An isoleucine in a loop of cytochrome c from a Chitinophagaceae bacterium lies at the centre of the site considered here. With a nearby valine and proline it forms a hydrophobic patch, against which sits the binder, a nanobody (VHH) of 124 residues. All structures and binding outcomes below are computed predictions, not measurements.

Target sequence: MRFFYSIAISVVMISCNNSSGKQAGNKINPNIDAAGLYSMHCASCHKCDIDFTGPSLKGAADRWKDPELMYEFIRNPISVIQKDSYAAELQKKYKTVMIPSMLSREEIDAVLDYCNNQ

Starting nanobody sequence: EVQLVESGGGLVQPGGSLRLSCAASGRTDSVLYMGWYRQAPGKGRELVAGISVSSGSTGYADSVKGRFTISRDNAKNTLYLQMNSLRPEDTAVYYCAFYAKVTVGDGYEVELYWGQGTLVTVSS

A model of the two together, with the target as the first chain:
């Protein structure tokens, strides 16, 4: 009689969300004029669905290994270029400096959601 | 093609105030954005405050919001940073930076110009 093989199969829900990371699929504030913010802050150098002066914005969040670095990059590109190889590759590829955009995380999420649906 | 000269740094006690100035010369008609950066010893450069030329819109790092004010005088091509309620952690070399548009083919590139830096020390 063996009672040592009571294997409780615990389904571990691996959550990729944590309090330090903002993920795609967070609530988008419908009161944010995402098209207006895109036009004002991004459109001179970015298209949503094709590369231009800068990379396309559709799928941009997925290209960052660490989403926190993406938010930091938009607000302070020079700091992130100094410490992140992907940001340094972007500067080398596009041969230009991105102008800082002092947008909130909520505003950045709204703009990227807008471009994902274009 | 843009030359930037900072001034106004110095030694100040915690809670004190300083005003930094950045005089610009050369080709300033293509400037899109201006900012103040700081660099503490052993750290990277951090954007402190910025101002858009076309809209006049300003932005601040969370660590200085409510204490620092960026402004400009268009007639004198001068950028300012009013720093109030200074703390020891504000100690750094402060740099002004101008972002200038350069036309390349059918698009644009942005070039970044720096001043020499001015030291701010906040210490009792």
């Amino acid at each position: 009689m063996r009672f040592f093989y009571s294997i409780a199969i615990s389904v571990v829900m691996i959550s990729c969300n944590n309090s330090s990371g903002k993920q795609a699929g967070n609530k988008i504030n419908p009161n944010i004029d995402a098209a207006g913010l895109y036009s004002m802050h991004c459109a001179s150098c970015h298209k949503c669905d094709i590369d231009f002066t800068g990379p396309s914005l559709k799928g941009a969040a997925d290209r960052w290994k660490d989403p926190e670095l993406m938010y930091e990059f938009i607000r302070n590109p020079i700091s992130v270029i100094q410490k992140d190889s992907y940001a340094a590759e972007l500067q080398k590829k596009y041969k230009t400096v991105m102008i800082p955009s002092m947008l909130s995380r909520e505003e950045i999420d709204a703009v990227l959601d807008y471009c994902n649906n274009q | 093609e843009v030359q930037l000269v900072e001034s106004g740094g110095g030694l100040v006690q915690p809670g004190g105030s300083l005003r930094l100035s950045c005089a610009a010369s050369g080709r300033t008609d293509s400037v899109l954005y201006m900012g103040w950066y700081r660099q503490a010893p052993g750290k990277g450069r951090e954007l402190v405050a910025g101002i858009s030329v076309s809209s006049g819109s300003t932005g601040y790092a969370d660590s200085v919001k409510g204490r620092f004010t960026i402004s400009r005088d268009n007639a004198k091509n001068t950028l300012y940073l009013q720093m109030n309620s200074l703390r020891p952690e504000d100690t750094a070399v402060y740099y002004c930076a101008f972002y200038a548009k350069v036309t390349v083919g059918d698009g644009y590139e942005v070039e970044l110009y720096w001043g020499q830096g001015t030291l701010v020390t906040v210490s009792s």

Residues are numbered sequentially along each chain, without an antibody numbering scheme. In the starting model, binder Leu32 and Tyr33 in CDR1 and Tyr99, Glu109, Val110 and Leu112 in CDR3 gather around the target loop from Thr96 to Pro100, which includes the central Ile99. From the framework, binder Tyr37 meets target Ile78, and binder Leu47 meets target Pro100 and Met102. Each variant is made from the best design so far, termed the working design, and compared with it.

## Variant 1: p.Tyr33Val

When p.Tyr33Val is modelled in CDR1, it comes out behind the working design. The tyrosine rests against target Ile99 and Pro100, whereas valine reaches only Ile99. Aromatic rings stack well on proline, and losing this contact probably accounts for the decline. Tyr33 is retained.

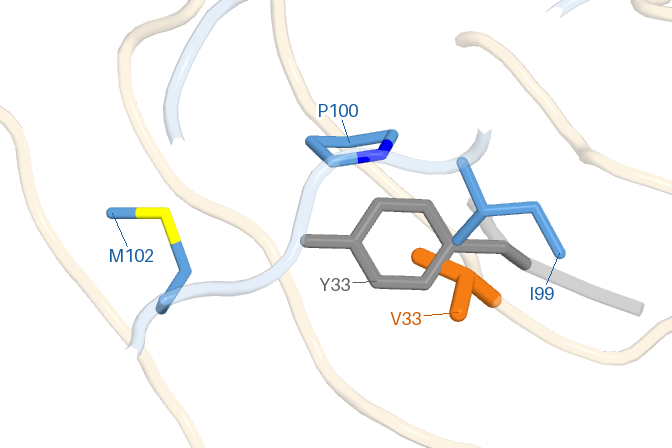
Mutation p.Tyr33Val, with the old side chain in gray, the new one in orange, and target Ile99, Pro100 and Met102 in blue. Each close-up shows one of several predicted models, with close polar atoms joined by dashes; some don't hold up in repeat predictions, and the text doesn't count them.

## Variant 2: p.Tyr99Glu

The CDR3 mutation p.Tyr99Glu is of interest because it is predicted to impair binding severely. Binder Tyr99 lies across target Val97, Ile99 and Pro100, but with glutamate the complex cannot be modelled reliably. A likely reason is the cost of burying a carboxylate against nonpolar side chains that offer it no partner. The mutation is discarded.

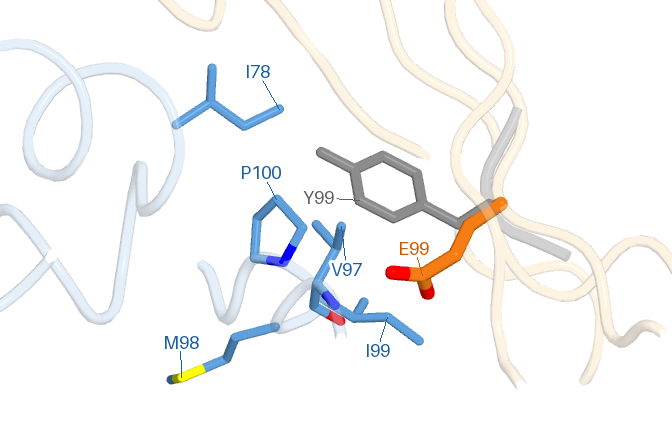
The p.Tyr99Glu variant laid onto the earlier design's pose, with target Ile78 and Val97 to Pro100.

## Variant 3: p.Leu112Ala

Also in CDR3, p.Leu112Ala is expected to weaken the complex. Leucine spans target Ile78, in a helix, and Val97, in the loop, while alanine only grazes Val97. A methyl group appears too short to fill this hydrophobic space, and Leu112 stays.

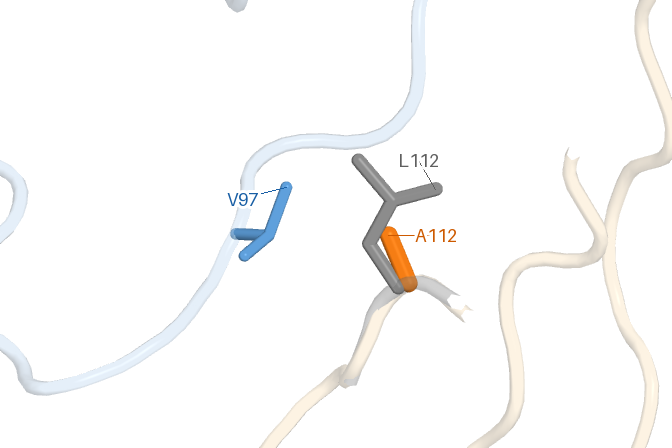
Mutation p.Leu112Ala beside target Val97, with the old binder laid onto the new pose.

## Variant 4: p.Leu112Ile

If p.Leu112Ile is introduced, predicted binding stays about the same. Like leucine, isoleucine touches both target Ile78 and Val97, which suggests that an aliphatic chain of this size serves with either branching pattern. With no gain, the working design keeps leucine.

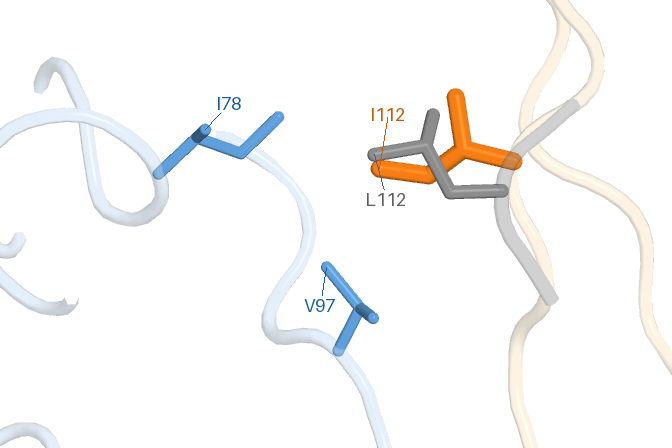
Mutation p.Leu112Ile with target Ile78 and Val97.

## Variant 5: p.Tyr99Trp

When p.Tyr99Trp is modelled, it comes out level with the working design. Tryptophan preserves the contacts with target Val97, Ile99 and Pro100 and adds a hydrogen bond to the backbone of Met98. Elsewhere, binder Glu109 loses its packing against target Thr96, as does binder Val110 against target Ile99. These changes may offset one another, and tyrosine is retained.

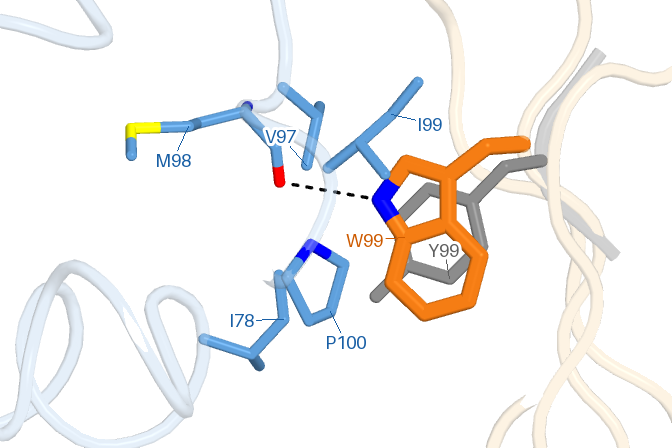
Mutation p.Tyr99Trp with target Ile78, Val97, Met98, Ile99 and Pro100.

## Variant 6: p.Val110Trp

In CDR3, p.Val110Trp merits attention because it greatly impairs predicted binding. Valine packs against target Ile99, while its backbone hydrogen-bonds to target Thr96 and to the backbone of Val97. The tryptophan variant yields no trustworthy binding arrangement. Plausibly, main chains held this close leave no room for an indole ring. Val110 remains.

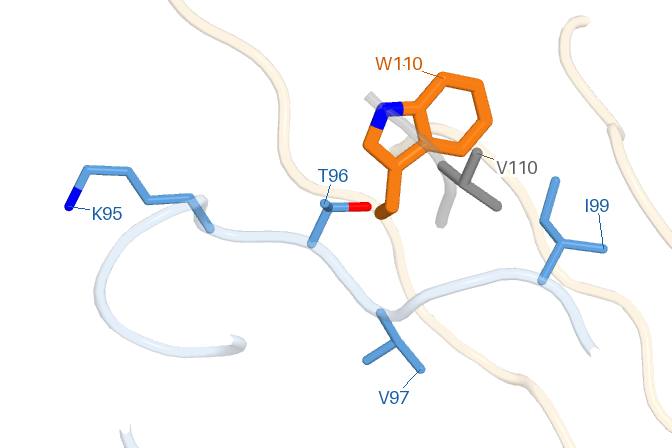
Mutation p.Val110Trp with target Lys95, Thr96, Val97 and Ile99.

## Variant 7: p.Ser57Tyr

The CDR2 mutation p.Ser57Tyr is expected to strengthen the complex. Serine makes no consistent contact with the target, whereas tyrosine reaches target Met40 and His41, in a helix, and Leu103, in a loop. The large ring seems to extend the interface onto a surface beyond serine's reach. Tyr57 enters the working design.

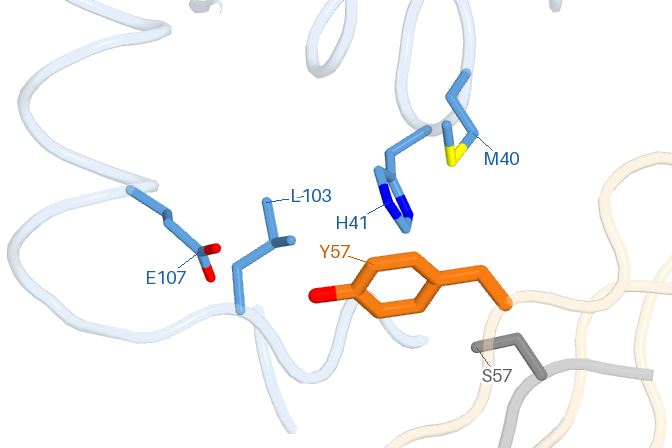
Mutation p.Ser57Tyr with target Met40, His41, Leu103 and Glu107.

## Variant 8: p.Val110Leu

If p.Val110Leu is introduced alongside Tyr57, predicted binding weakens sharply. Valine's backbone bonds to target Thr96 and Val97 and its contact with Ile99 give way to a model too uncertain to interpret. Since leucine is only one carbon larger, shape may matter as well as bulk: β-branched valine favors the extended backbone suited to such pairing. The mutation is not adopted.

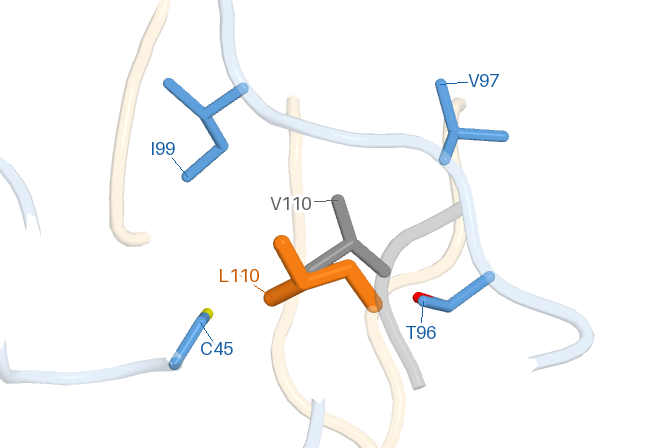
Mutation p.Val110Leu with target Cys45, Thr96, Val97 and Ile99.

## Variant 9: p.Tyr108His

Modelled in CDR3, p.Tyr108His comes out even with the working design. Tyrosine at this stage hydrogen-bonds to the backbone of target Ser44 and leans on Cys45. Histidine touches both residues and bonds through its own backbone to target Thr53. One hydrogen bond thus replaces another with no evident net benefit, and Tyr108 is kept.

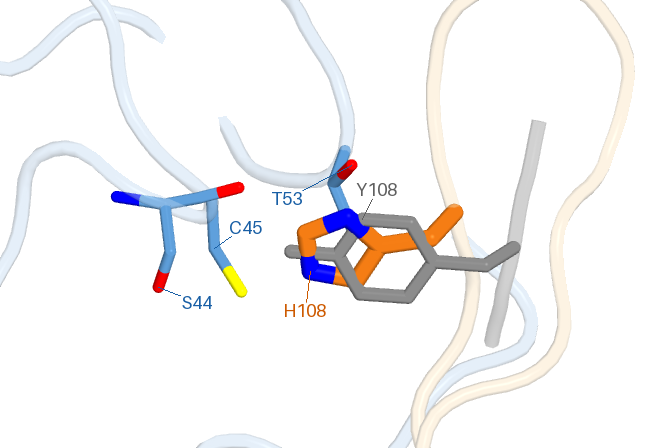
Mutation p.Tyr108His with target Ser44, Cys45 and Thr53.

## Variant 10: p.Glu109Arg

The CDR3 charge reversal p.Glu109Arg is notable because it improves predicted binding. Both side chains lie along target Lys95 and Thr96, but arginine also hydrogen-bonds to the Lys95 backbone. Charge alone would favor glutamate beside a lysine, so the gain may instead reflect arginine's reach and its ability to donate to a backbone carbonyl. Arg109 joins Tyr57 in the working design.

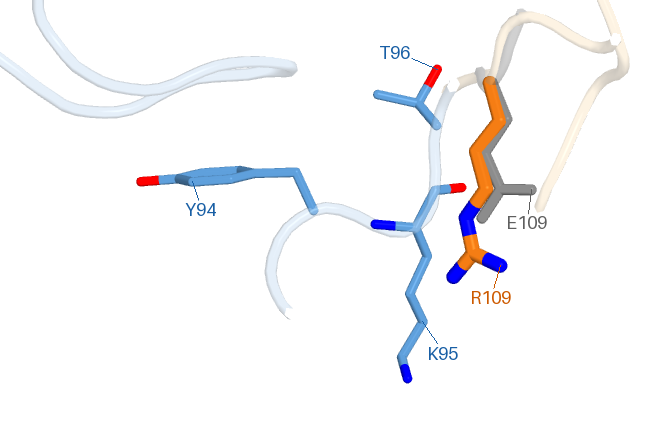
Mutation p.Glu109Arg with target Tyr94, Lys95 and Thr96.

## Variant 11: p.Leu112Phe

The mutation p.Leu112Phe is expected to weaken the complex. In the current working design, leucine contacts target Ile78. Phenylalanine touches both Ile78 and Val97, but binder Tyr37 loses its own contact with Ile78. The rigid ring may gain its place at the expense of this framework neighbour, and leucine is retained.

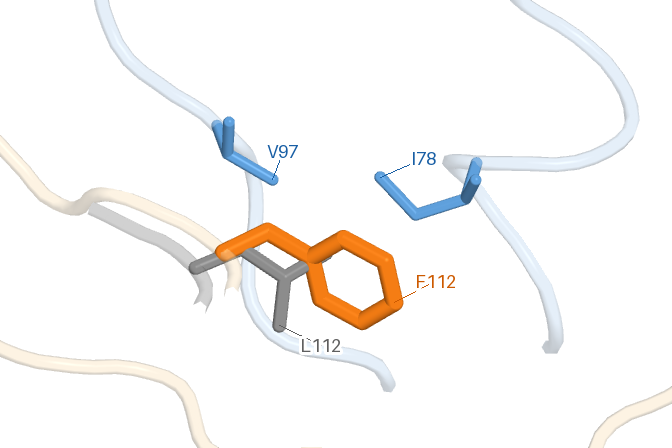
Mutation p.Leu112Phe with target Ile78 and Val97.

## Variant 12: p.Val110Leu

If p.Val110Leu is introduced with Arg109 now beside it, predicted binding weakens. This time the model can be interpreted: leucine keeps the backbone bond to target Thr96 and the contact with Ile99, but loses the main-chain pairing with Val97. This supports the idea that valine helps to position the backbone, and Val110 stays.

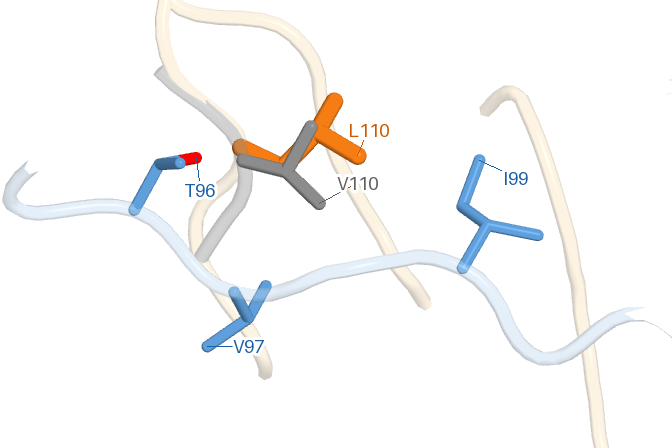
Mutation p.Val110Leu with target Thr96, Val97 and Ile99.

## Variant 13: p.Tyr99Leu

When p.Tyr99Leu is modelled, it falls far behind the working design. Leucine keeps target Val97 and Ile99 but exchanges Pro100 for Ile78. Binder Leu47 also leaves target Pro100, and binder Tyr57 leaves target Met40.

New contacts form between binder Tyr33 and target Met102, binder Leu47 and target Asn76, and the backbone of binder Arg45 and target Ser79, but they evidently do not compensate. Because tryptophan is tolerated here and leucine and glutamate are not, an aromatic ring seems necessary to seat the nanobody. Tyr99 is kept.

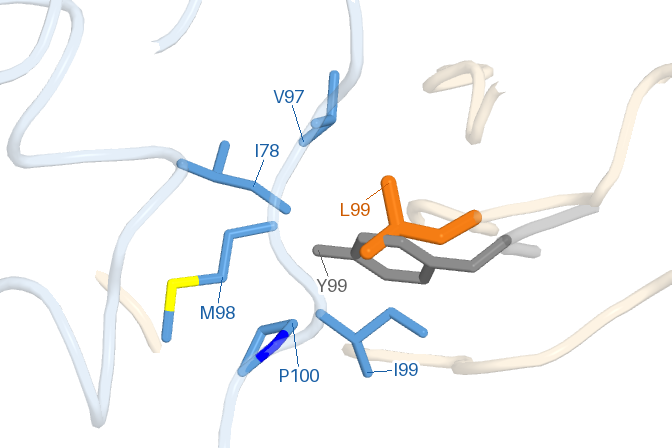
Mutation p.Tyr99Leu with target Ile78 and Val97 to Pro100.

## Variant 14: p.Tyr108His

Repeated in the presence of Arg109, p.Tyr108His is of interest because it improves predicted binding. Tyrosine here offers only its hydrogen bond to the backbone of target Ser44. Histidine preserves that bond and adds one from its own backbone to target Thr53, where previously it traded one for the other. The adjacent Arg109, the only sequence difference between the two backgrounds, may alter how the loop lies. His108 is carried forward.

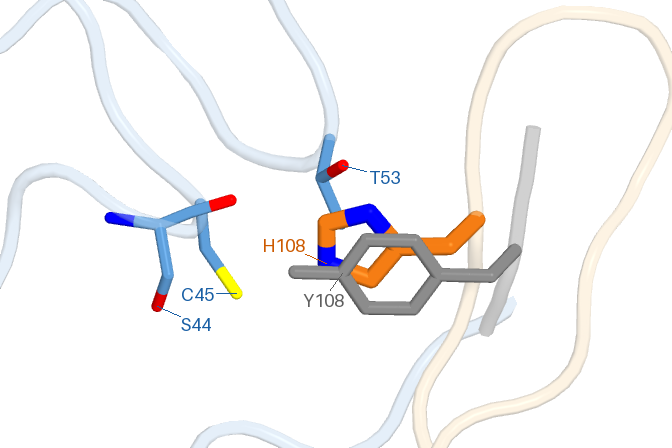
Mutation p.Tyr108His beside target Ser44, Cys45 and Thr53.

## Variant 15: p.Val110Leu

If p.Val110Leu is introduced next to both His108 and Arg109, predicted binding again weakens. Leucine retains the bond to target Thr96 and the contact with Ile99, but loses both the backbone pairing and the packing that valine makes with target Val97. The preference for valine thus survives the changes to its neighbours, and the working design stands.

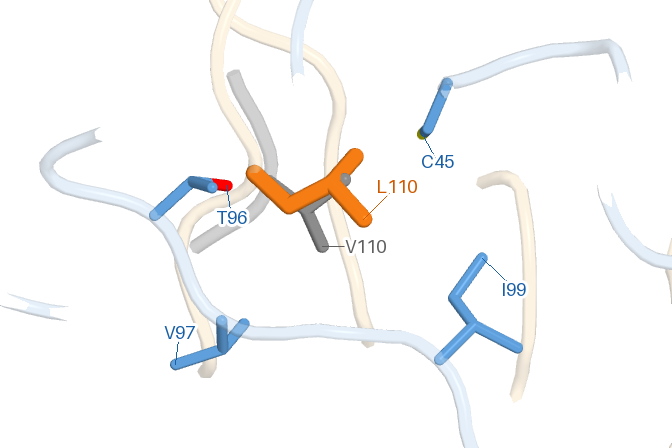
Mutation p.Val110Leu beside target Cys45, Thr96, Val97 and Ile99.

## The resulting design

The best design overall is p.Ser57Tyr/p.Tyr108His/p.Glu109Arg. It is predicted to bind far better than the starting nanobody, and its interface is modelled with confidence.

Final sequence: EVQLVESGGGLVQPGGSLRLSCAASGRTDSVLYMGWYRQAPGKGRELVAGISVSSGYTGYADSVKGRFTISRDNAKNTLYLQMNSLRPEDTAVYYCAFYAKVTVGDGHRVELYWGQGTLVTVSS

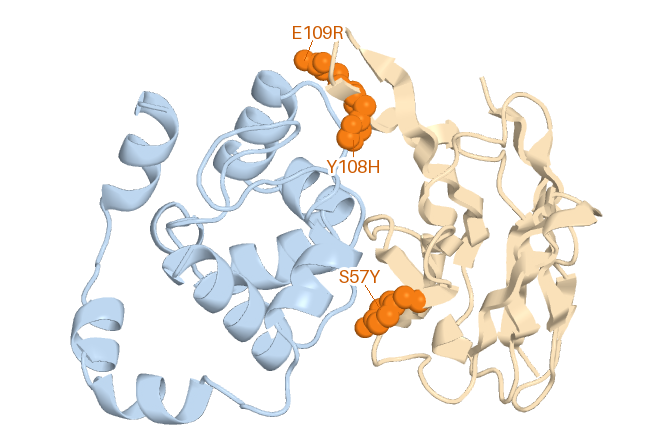
The whole final complex, with the target in pale blue, the binder in pale orange, and the side chains of p.Ser57Tyr/p.Tyr108His/p.Glu109Arg as orange spheres.

The predictions favor a binder that covers the target's hydrophobic Val97, Ile99 and Pro100 closely and pairs with the backbone of that loop. On the binder, this means tyrosine at position 33, an aromatic ring at 99 and valine at 110, supported by Leu32 and Leu47. Position 112 suits leucine or isoleucine, which faces target Ile78 along with framework Tyr37 and, in the final model, Trp114.

The predicted gains lie around this core. Binder Tyr57 reaches target Met40 and His41, and binder Arg109 lies along target Lys95 and Thr96, although its hydrogen bond is absent from the final model and so is an uncertain explanation. Binder His108 bonds to target Ser44 and Thr53, with a benefit seen only once Arg109 is present. The predictions argue against shrinking binder position 33 to valine, placing glutamate or leucine at 99, enlarging Val110, and using anything as small as alanine or as bulky as phenylalanine at 112.